Side-chain swaps in a minibinder against a clostridial transposase

A methionine on one of the target's helices lay in the middle of the binding site, with small hydrophobic patches beside it and acidic side chains around much of the rim. The target was a transposase from Clostridia, possibly just one domain of it, and the binder was a 70-residue miniprotein. Every structure and outcome here is a model's prediction, untested by experiment.

Target sequence: MYYKDDFEKEFREEVDFHKYLEEVDARAKWVRVPSRSLKVLVASGNEECCTPVEQVDMESMMEDTKQHTGLLLKFPGGVYQLGSTAIKTLKGRARIDGTALADVDRKTLAQILNQCLKVAKGKALLRLFEGKVRAVLSGDERDYSILSMPDVYMVSSAYLNGDFEQTNFQLGYADHSTANAIWELQDERMEKVYRDLLAQYGRYTEEKLKAAVRITTSDVGASGANIFYSLQGENRSIILGEAMKVRHKNCKGIEDFAENAEAICTYYKEVLRGVLRLCNIHIQHPANTMAGVMRKTGFSKKLIAETVESYKASVGEEACTAYEVYCGICEALSIARQNGENERSLLKMEERIAKCVSKRWIDFDIPGEVQY

Starting binder: VDIEPFLELLYEALKDRWNLERVEVASQDGDSSILRFFANKKGKEIIKEAYVSERRIKLFKRLAKIFLKR

Predicted starting complex, target first:
């Protein structure tokens, strides 16, 4: 088993998720080399250059590489295949920005990268996994500090299980770039915070909502170690958003993450306040506002229409606040799940929903028939 | 790594936070184990499980001062 460029895996048991991360980290390597020592090769015509890796299906891996990056990386440790997660970071080491290179062929891209790498300064930090380079990060510890995925989740599990009355693992998910784990939390302190803040806005509910935290991290520079909050009920979810980000830049390692994780209840309160402040934004035309905010945030026309019609059917079109409209937007997640969206898409949709909180809601509060 | 000194450290680090009563080894699979924690909170028994490996033992020892401050 190795990381394909489209790899993804779900974990129903927390133990299996932890074992997986430890196995991957144990089989992977961190290698530091001078950035100027890096040379990009086109995979076609250079297959025999690859350094042999024991107990790896090199032919299957080469086929996967040719279907995605089509590139190899040469450095003082050998010649290895480039995974898709490495391209962005490799461009970073070459100091190439922008999208202009997206349309050039592989041969031309390799030539451009090689010219830039010849004059690159400093060191690169490579993430190798069984014959594949998955990232080409900064080798300067001030720019990138290693924060191992199994260590992040060990600390996370310890704090979540130690600080809360009930902590229930819901799902682990890993793809070629990130790992994610979700716990539901039941604790009288969090329930009191929720009800007290709602009451400050004159809102009362008998609905039982459990806080859920999603912890995301990456060993290829795709994200920092982030905490994402939601409220989960029997019939609906309310997406709260990201509250904490531990960047790999200038990080003191796992100790720094461990010190920040103890503030999970404080961060929960802050994201919840952020969503509840939407109660201060008065909305005369909720259907138009919903459609406009969702369009600005990048939802598909079909999903917008389904979400607006669901809101009209259950709530109506009477004046309200942005908070009620936002709760309606959160139903897009349930609708997408019913439409058969996979877990990766649903995780991305949670993040997209959370971006609605910061939109200029009044700009979309217009009269008339909803337009999609 | 000898698991018994680790269990003693884990117990001392967590006993006040969780009102921990005991820790048992629930299963073993090679170099890894599942520990079962028995805690009591307001008269109610709470049971939790944790995955333990040689890596996690070393990491927990490294972070013990942070965990013990809690």
């Amino acid at each position: 088993m190795y990381y394909k460029d489209d790899f993804e895996k779900e974990f129903r048991e927390e133990v299996d998720f932890h074992k997986y991360l430890e196995e991957v980290d144990a089989r992977a390597k961190w290698v530091r080399v001078p950035s100027r020592s890096l040379k990009v090769l086109v995979a076609s015509g250079n297959e025999e250059c690859c350094t042999p890796v024991e107990q790896v299906d090199m032919e299957s891996m080469m086929e996967d590489t040719k279907q995605h990056t089509g590139l190899l990386l040469k450095f003082p440790g050998g010649v290895y295949q480039l995974g898709s997660t490495a391209i962005k970071t490799l461009k970073g080491r070459a100091r190439i920005d922008g999208t202009a290179l997206a349309d050039v062929d592989r041969k031309t891209l390799a030539q451009i990268l090689n010219q830039c790498l010849k004059v690159a300064k400093g060191k690169a930090l490579l993430r190798l996994f069984e014959g594949k380079v998955r990232a080409v990060l900064s080798g300067d510890e001030r720019d990138y500090s290693i924060l191992s995925m199994p260590d992040v989740y060990m600390v996370s599990s310890a704090y979540l299980n130690g600080d809360f009355e009930q902590t229930n693992f819901q799902l682990g998910y890993a793809d070629h770039s990130t790992a994610n784990a979700i716990w539901e939390l039941q604790d009288e302190r969090m329930e009191k915070v929720y009800r007290d803040l709602l009451a400050q806005y004159g809102r009362y509910t008998e609905e039982k909502l459990k806080a859920a935290v999603r912890i995301t991290t990456s060993d290829v520079g795709a994200s920092g170690a982030n905490i994402f909050y939601s409220l989960q009920g029997e019939n609906r979810s309310i997406i709260l958003g990201e509250a904490m980000k531990v960047r790999h830049k200038n990080c003191k390692g796992i100790e720094d993450f461990a010190e920040n994780a103890e503030a999970i209840c404080t961060y929960y309160k802050e994201v919840l306040r952020g969503v509840l402040r939407l109660c201060n934004i008065h909305i005369q035309h909720p259907a138009n506002t919903m459609a406009g905010v969702m369009r600005k945030t990048g939802f598909s026309k079909k999903l917008i229409a389904e979400t607006v019609e669901s809101y009209k059917a259950s709530v109506g079109e009477e004046a309200c606040t942005a908070y009620e409209v936002y709760c309606g937007i959160c139903e897009a997640l349930s609708i997408a799940r019913q439409n058969g969206e996979n877990e990766r898409s649903l995780l991305k949709m949670e993040e997209r929903i959370a971006k609605c909180v910061s939109k200029r809601w009044i700009d979309f509060d217009i009269p008339g028939e909803v337009q999609y | 790594v000898d698991i018994e000194p680790f269990l003693e450290l884990l117990y001392e680090a967590l006993k006040d936070r969780w009102n921990l009563e005991r820790v048992e080894v629930a299963s073993q699979d090679g170099d890894s184990s599942i520990l079962r924690f028995f805690a009591n909170k307001k008269g109610k028994e709470i049971i939790k499980e944790a995955y333990v490996s040689e890596r996690r033992i070393k990491l927990f020892k490294r972070l013990a001062k942070i965990f013990l401050k809690r």

At the start, the binder's second helix covered that methionine, Met154, with Arg56, Leu59, Phe60 and Phe67. Its strands reached the target helix running through Val15 to Glu22 and the stretch around Glu165, while its first helix met target Gly162 and Asp163. Each step made its swaps in the parent sequence, meaning the best design up to that point.

Step 1. For binding to the target, glutamate in place of Arg55 with tyrosine in place of Arg56 was predicted to be severely detrimental. In the binder's second helix, Arg55 had formed salt bridges with target Asp25 and Asp151, while Arg56 had paired with target Glu22 and hydrogen-bonded to His18. The variant could not be placed reliably. Putting a carboxylate into this acidic patch probably caused repulsion, though the bulky tyrosine may also have contributed.

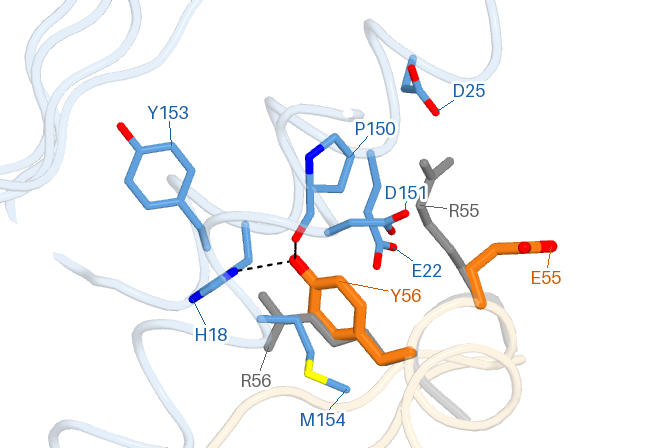
Glutamate in place of Arg55 and tyrosine in place of Arg56, with old side chains gray, new ones orange, and target residues including His18, Glu22, Asp25 and Asp151 blue. Throughout, dashed lines are the polar contacts of just the one model drawn; the text goes by what most predictions agree on, which may be fewer bonds.

Step 2. With valine in place of Lys41 and arginine in place of Leu63, the modelled complex was likely much looser than the parent's. Lys41, on the binder's second strand, had rested against target Glu165, and Leu63, on the second helix, against target Ile254 and Glu255. No dependable arrangement emerged for the variant. Burying a charge where a leucine had fitted is a plausible cause, but the lysine was lost at the same time.

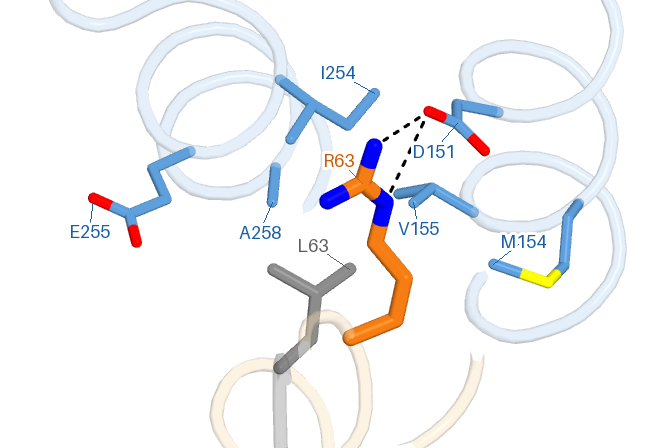
Arginine in place of Leu63, near target Met154, Ile254, Glu255 and Ala258.

Step 3. Had the binder taken on leucine in place of Ile34 and tyrosine in place of Ile66, the expected result would have been a large loss of binding. On the second strand, Leu34 did not keep the isoleucine's contact with target Val15. On the second helix, Tyr66 stayed against target Ala258 and Glu259 and added a backbone hydrogen bond with Tyr159, but left Glu255. Binder Asp29, Lys41 and Tyr51 also lost contacts, suggesting that the altered shapes unsettled the seating of the sheet.

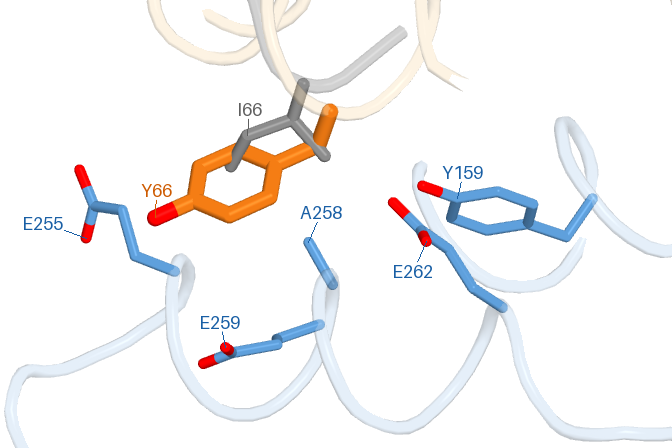
Tyrosine in place of Ile66, near target Tyr159, Glu255, Ala258 and Glu259.

Step 4. In the computed complex, the variant with valine in place of Ala50 and valine in place of Arg56 bound more favorably than the parent. Val50, on the third strand, grazed target Met154, where alanine had made no lasting contact. Val56 stayed on Met154 but gave up the arginine's links to His18 and Glu22. Elsewhere, binder Arg17 reached target Tyr159 and Glu262, binder Trp18 moved its hydrogen bond from the backbone of target Gly162 to that of Ala158, and binder Asp29 lost its salt bridge to target Lys19. Compact nonpolar groups may suit the methionine better than a long charged chain, although neither valine was tested alone. Both were carried forward.

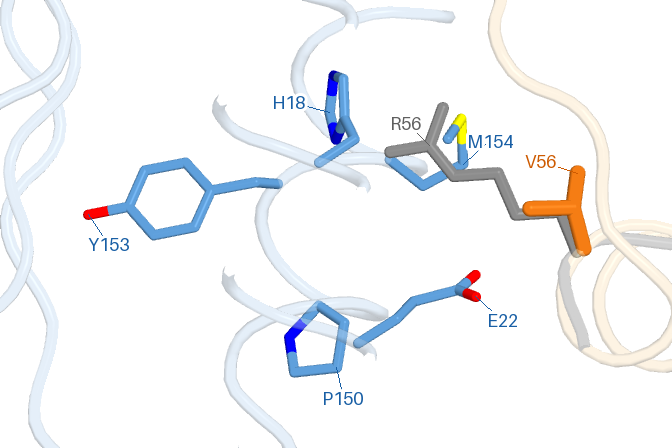
Valine in place of Arg56, near target His18, Glu22 and Met154.

Step 5. When introduced into this new parent, threonine in place of Ile34 and alanine in place of Leu59 greatly impaired predicted binding. Ile34 had covered target Val15, and Leu59 had reached from the second helix to target Asp151, Met154 and Ile254. The model found no convincing way to seat the variant. Both swaps removed hydrophobic surface, and alanine was presumably too short to fill the space between the target's helices.

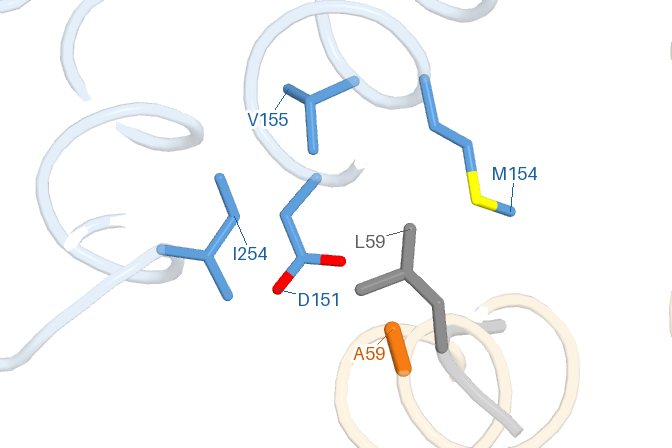
Alanine in place of Leu59, near target Asp151, Met154, Val155 and Ile254.

Step 6. Consider glutamine in place of both Val50 and Arg62, which made computed binding much worse. Gln50 exchanged a light touch on target Met154 for a hydrogen bond to Ser157. On the second helix, Gln62 only brushed target Ile254 and Glu255, whereas arginine had formed a salt bridge with that glutamate. The new hydrogen bond apparently could not repay the lost charge pair and nonpolar contact.

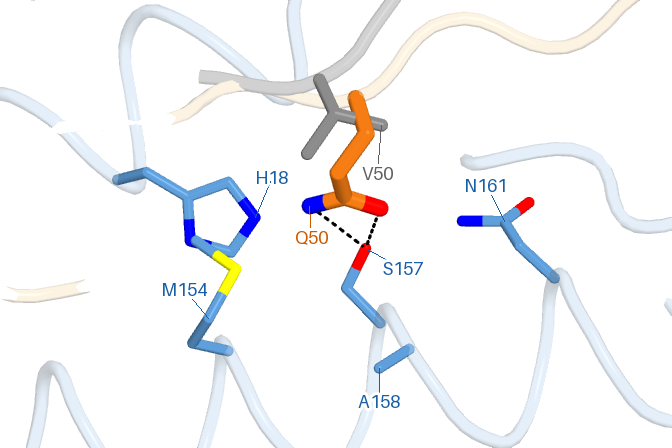
Glutamine in place of Val50, near target Met154, Ser157 and Asn161.

Step 7. Phenylalanine in place of Trp18 with isoleucine in place of Lys42 was predicted to be detrimental to binding. On the first helix, Phe18 still lay against target Ala158, Asn161 and Gly162, but had no indole NH to donate to the Ala158 backbone. Ile42, in a loop, still touched target Glu165 but could not form the lysine's salt bridge. Each swap kept the packing and removed a polar interaction, which may explain the decline.

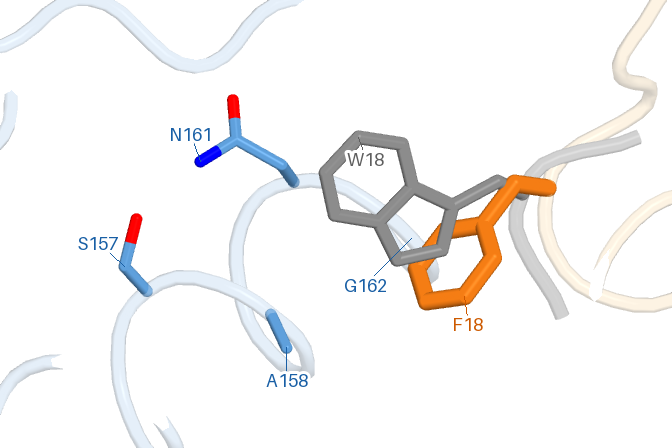
Phenylalanine in place of Trp18, near target Ala158, Asn161 and Gly162.

Step 8. The complex with a binder bearing tyrosine in place of Arg55 and leucine in place of Val56 was expected to be far looser than the parent's. Arg55 had engaged target Asp25, Asp151 and Ser148, and Val56 had sat on Met154. The variant's position was too uncertain to read new contacts. A neutral ring cannot replace those salt bridges, which seems a likely cause, and leucine may have crowded the methionine.

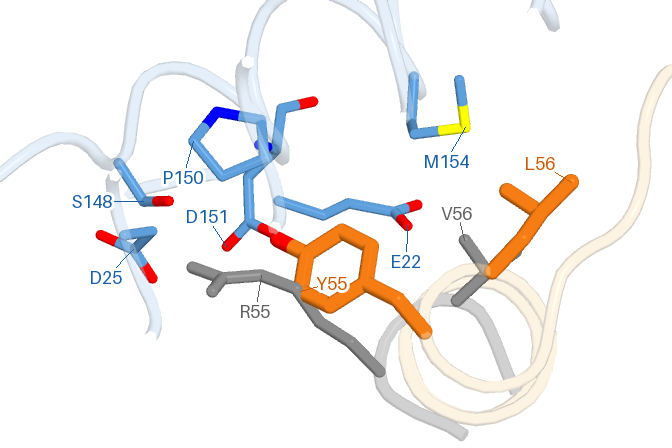
Tyrosine in place of Arg55 and leucine in place of Val56, near target Asp25, Ser148, Asp151 and Met154.

Step 9. Giving the binder arginine in place of Lys41 and lysine in place of Tyr51 would, by the prediction, have brought a large loss of binding. Lys41 had hydrogen-bonded to the target backbone at Asn161 and Phe164. Tyr51, on the third strand, had lain across target Val15, His18, Lys19 and Glu22. No trustworthy complex was obtained. Lysine is probably a poor substitute for that flat ring, and the broader arginine may not have fitted the backbone site.

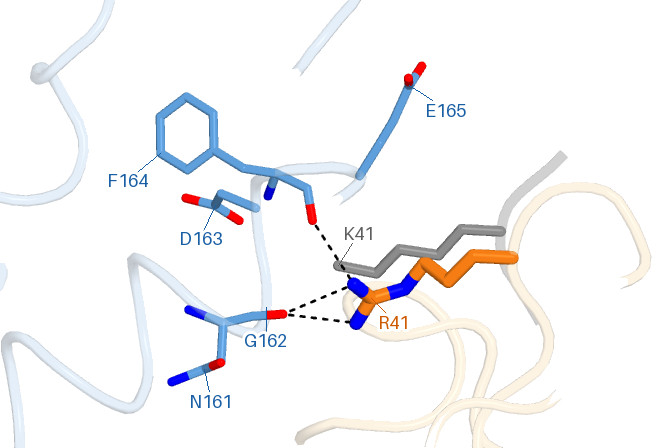
Arginine in place of Lys41, beside the target stretch from Asn161 to Glu165.

Step 10. As modelled, the variant with glutamate in place of both Asn19 and Asp29 bound more favorably than the parent. Glu29, on the first strand, recovered the salt bridge to target Lys19, plausibly because it reaches one methylene farther than aspartate. Binder position 19, in a loop, made no persistent contact before or after, though an indirect effect cannot be excluded. Binder Val50 also settled onto target Met154, while Tyr51 lost its hydrogen bond to target Glu22. Both glutamates joined the parent sequence.

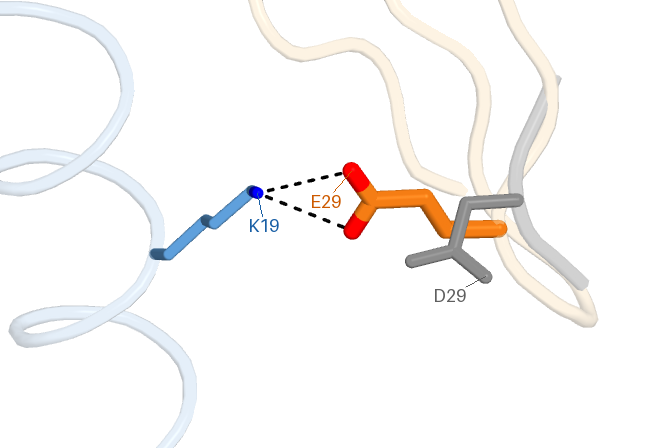
Glutamate in place of Asp29, near target Lys19.

Step 11. Introduced together, arginine in place of Lys41 and alanine in place of Val56 sharply impaired predicted binding. Lys41 had bonded to the target backbone at Asn161, Gly162 and Phe164. Arg41 bonded at Gly162 and Asp163 and paired with target Asp187, but came close to the like charge of target Arg189. Ala56 still touched Met154, while binder Ile34 came away from target Val15. The binder seemed to have shifted, and either swap could have been responsible.

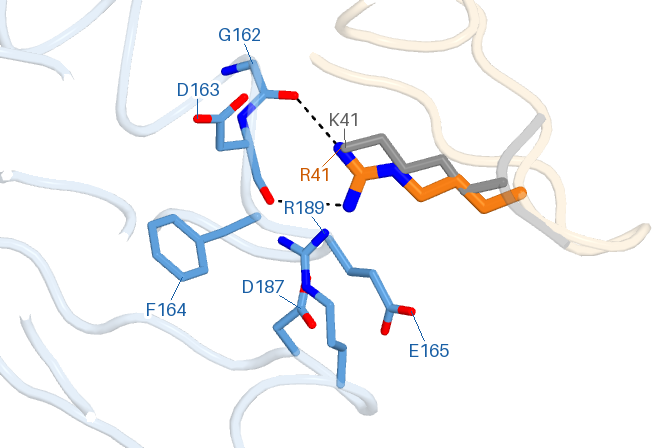
Arginine in place of Lys41, with the old binder laid onto the new pose, near target Gly162, Asp163, Asp187 and Arg189.

Step 12. Take arginine in place of Glu29 with phenylalanine in place of Tyr51, which worsened modelled binding. Arg29 traded the salt bridge with target Lys19 for one with Asp16, while lying against Val15 and Lys19. Phe51 kept the tyrosine's packing, so the local contacts do not readily explain the result. Farther away, binder Arg17 lost target Tyr159 and Glu262, and binder Trp18 lost its hydrogen bond, hinting at a cost along the first helix.

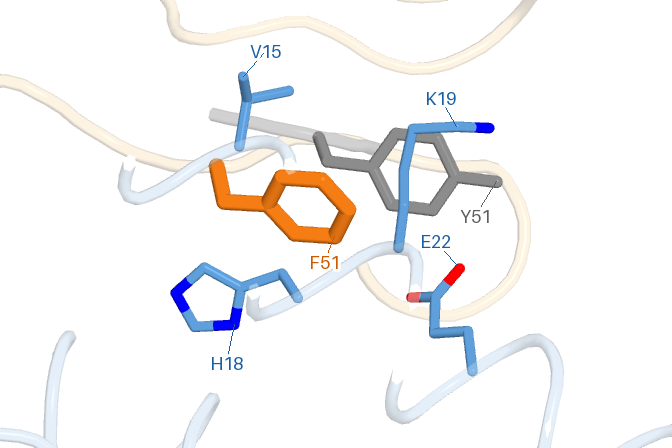
Phenylalanine in place of Tyr51, near target Val15, His18, Lys19 and Glu22.

Step 13. For predicted binding, phenylalanine in place of Tyr51 with glutamate in place of Val56 was strongly detrimental. This time Phe51 held target Val15 and Lys19 but lost His18 and Glu22. Glu56 stayed on Met154 and hydrogen-bonded to target His18, yet placed its carboxylate near that of Glu22. Since the same phenylalanine accompanied a smaller loss in step 12, repulsion at position 56 is a reasonable suspect.

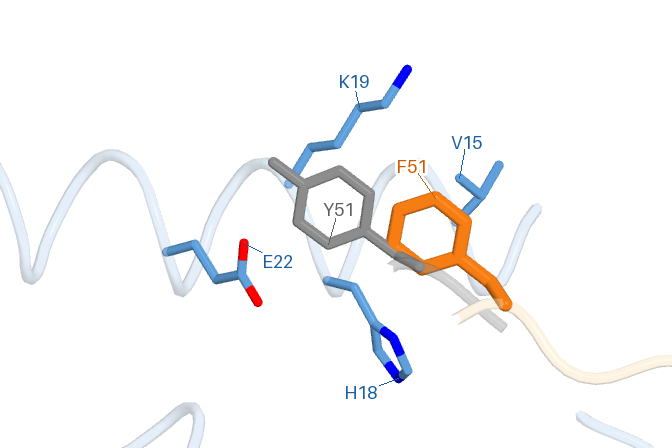
Phenylalanine in place of Tyr51, shown with target Val15, His18, Lys19 and Glu22.

Step 14. The computed complex with aspartate in place of Glu29 and valine in place of Phe60 was likely looser than the parent's. The shorter Asp29 scarcely reached target Lys19, and the salt bridge disappeared. On the second helix, Val60 lost the ring's contact with target Met154, and binder Val50 slipped off it too. Insufficient reach at either position could account for this.

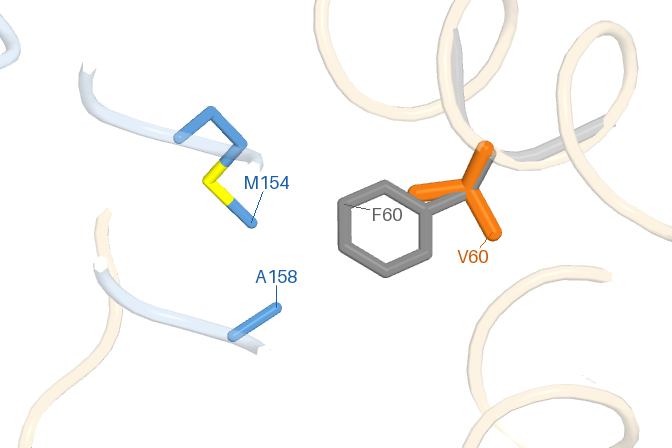
Valine in place of Phe60, near target Met154 and Ala158.

Step 15. Had the binder adopted leucine in place of Phe67 and tyrosine in place of Arg70, the predicted result would have been a large loss of binding. Late in the second helix, Leu67 kept target Tyr159 but no longer covered Ala158. At the binder's terminus, Tyr70 found no stable partner to replace the salt bridge with target Asp163. Binder Arg17 also parted from target Glu262, so this edge probably suffered in both packing and charge pairing.

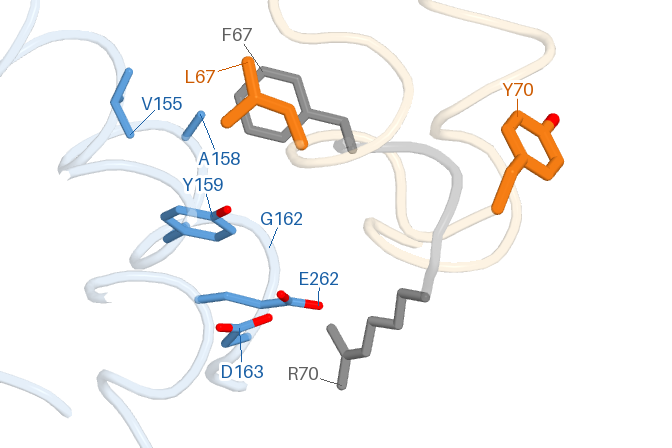
Leucine in place of Phe67 and tyrosine in place of Arg70, near target Ala158, Tyr159, Asp163 and Glu262.

Step 16. In the model, the variant with phenylalanine in place of Arg55 and glutamine in place of Leu59 bound far less favorably than the parent. It had no well-defined position on the target. The swaps removed the charge facing target Asp25 and Asp151 and put an amide where leucine had lain on Met154 and Ile254. Either mismatch could have been enough.

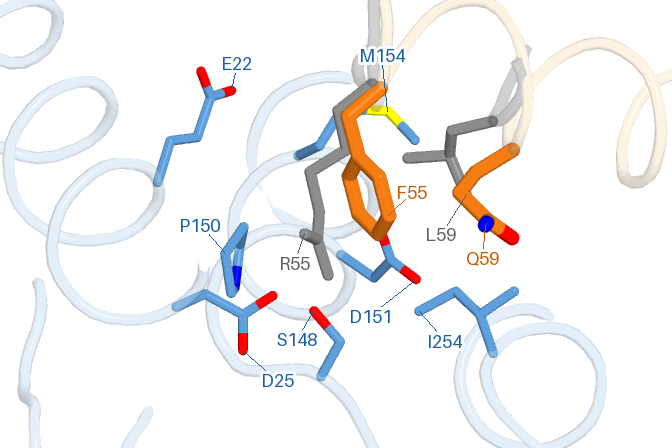
Phenylalanine in place of Arg55 and glutamine in place of Leu59, near target Asp25, Asp151, Met154 and Ile254.

The best design overall came from step 10, with valine in place of Ala50 and Arg56 and glutamate in place of Asn19 and Asp29. It was predicted to bind far better than the starting binder, and its interface was modelled with confidence.

Final binder: VDIEPFLELLYEALKDRWELERVEVASQEGDSSILRFFANKKGKEIIKEVYVSERVIKLFKRLAKIFLKR

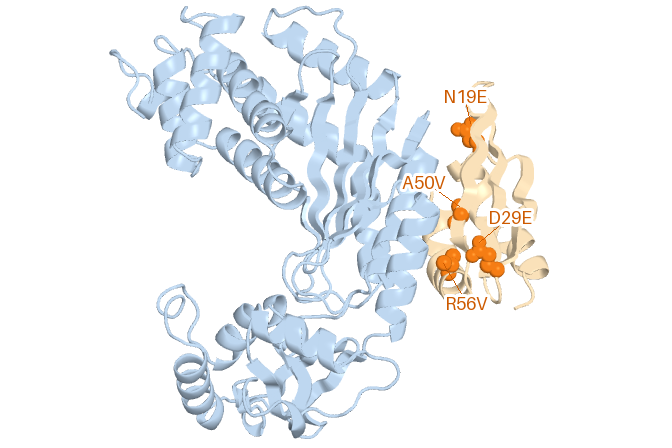
The whole final complex, with the target pale blue, the binder pale orange, and side chains that differ from the start as orange spheres.

Because the swaps came in pairs, the preferences of single positions remain inferences. At the center, the predictions favored a nonpolar cover for target Met154, made of binder Val50, Val56, Leu59 and Phe60, with Leu63, Ile66 and Phe67 extending it toward target Ile254, Ala258 and Tyr159. Binder Ile34 and the ring of Tyr51 covered the target helix bearing Val15. Around the rim, they favored complementary charges: binder Arg55 for target Asp25 and Asp151, Arg62 for Glu255, Arg70 for Asp163, Arg17 for Glu262, Lys42 for Glu165, and Glu29 for Lys19. The target's exposed backbone was best served by the donors on binder Trp18 and Lys41. The predictions argued against shrinking the central leucine and phenylalanines, putting polar groups into the hydrophobic cover, and neutralizing or reversing the positive charges that face the acidic rim.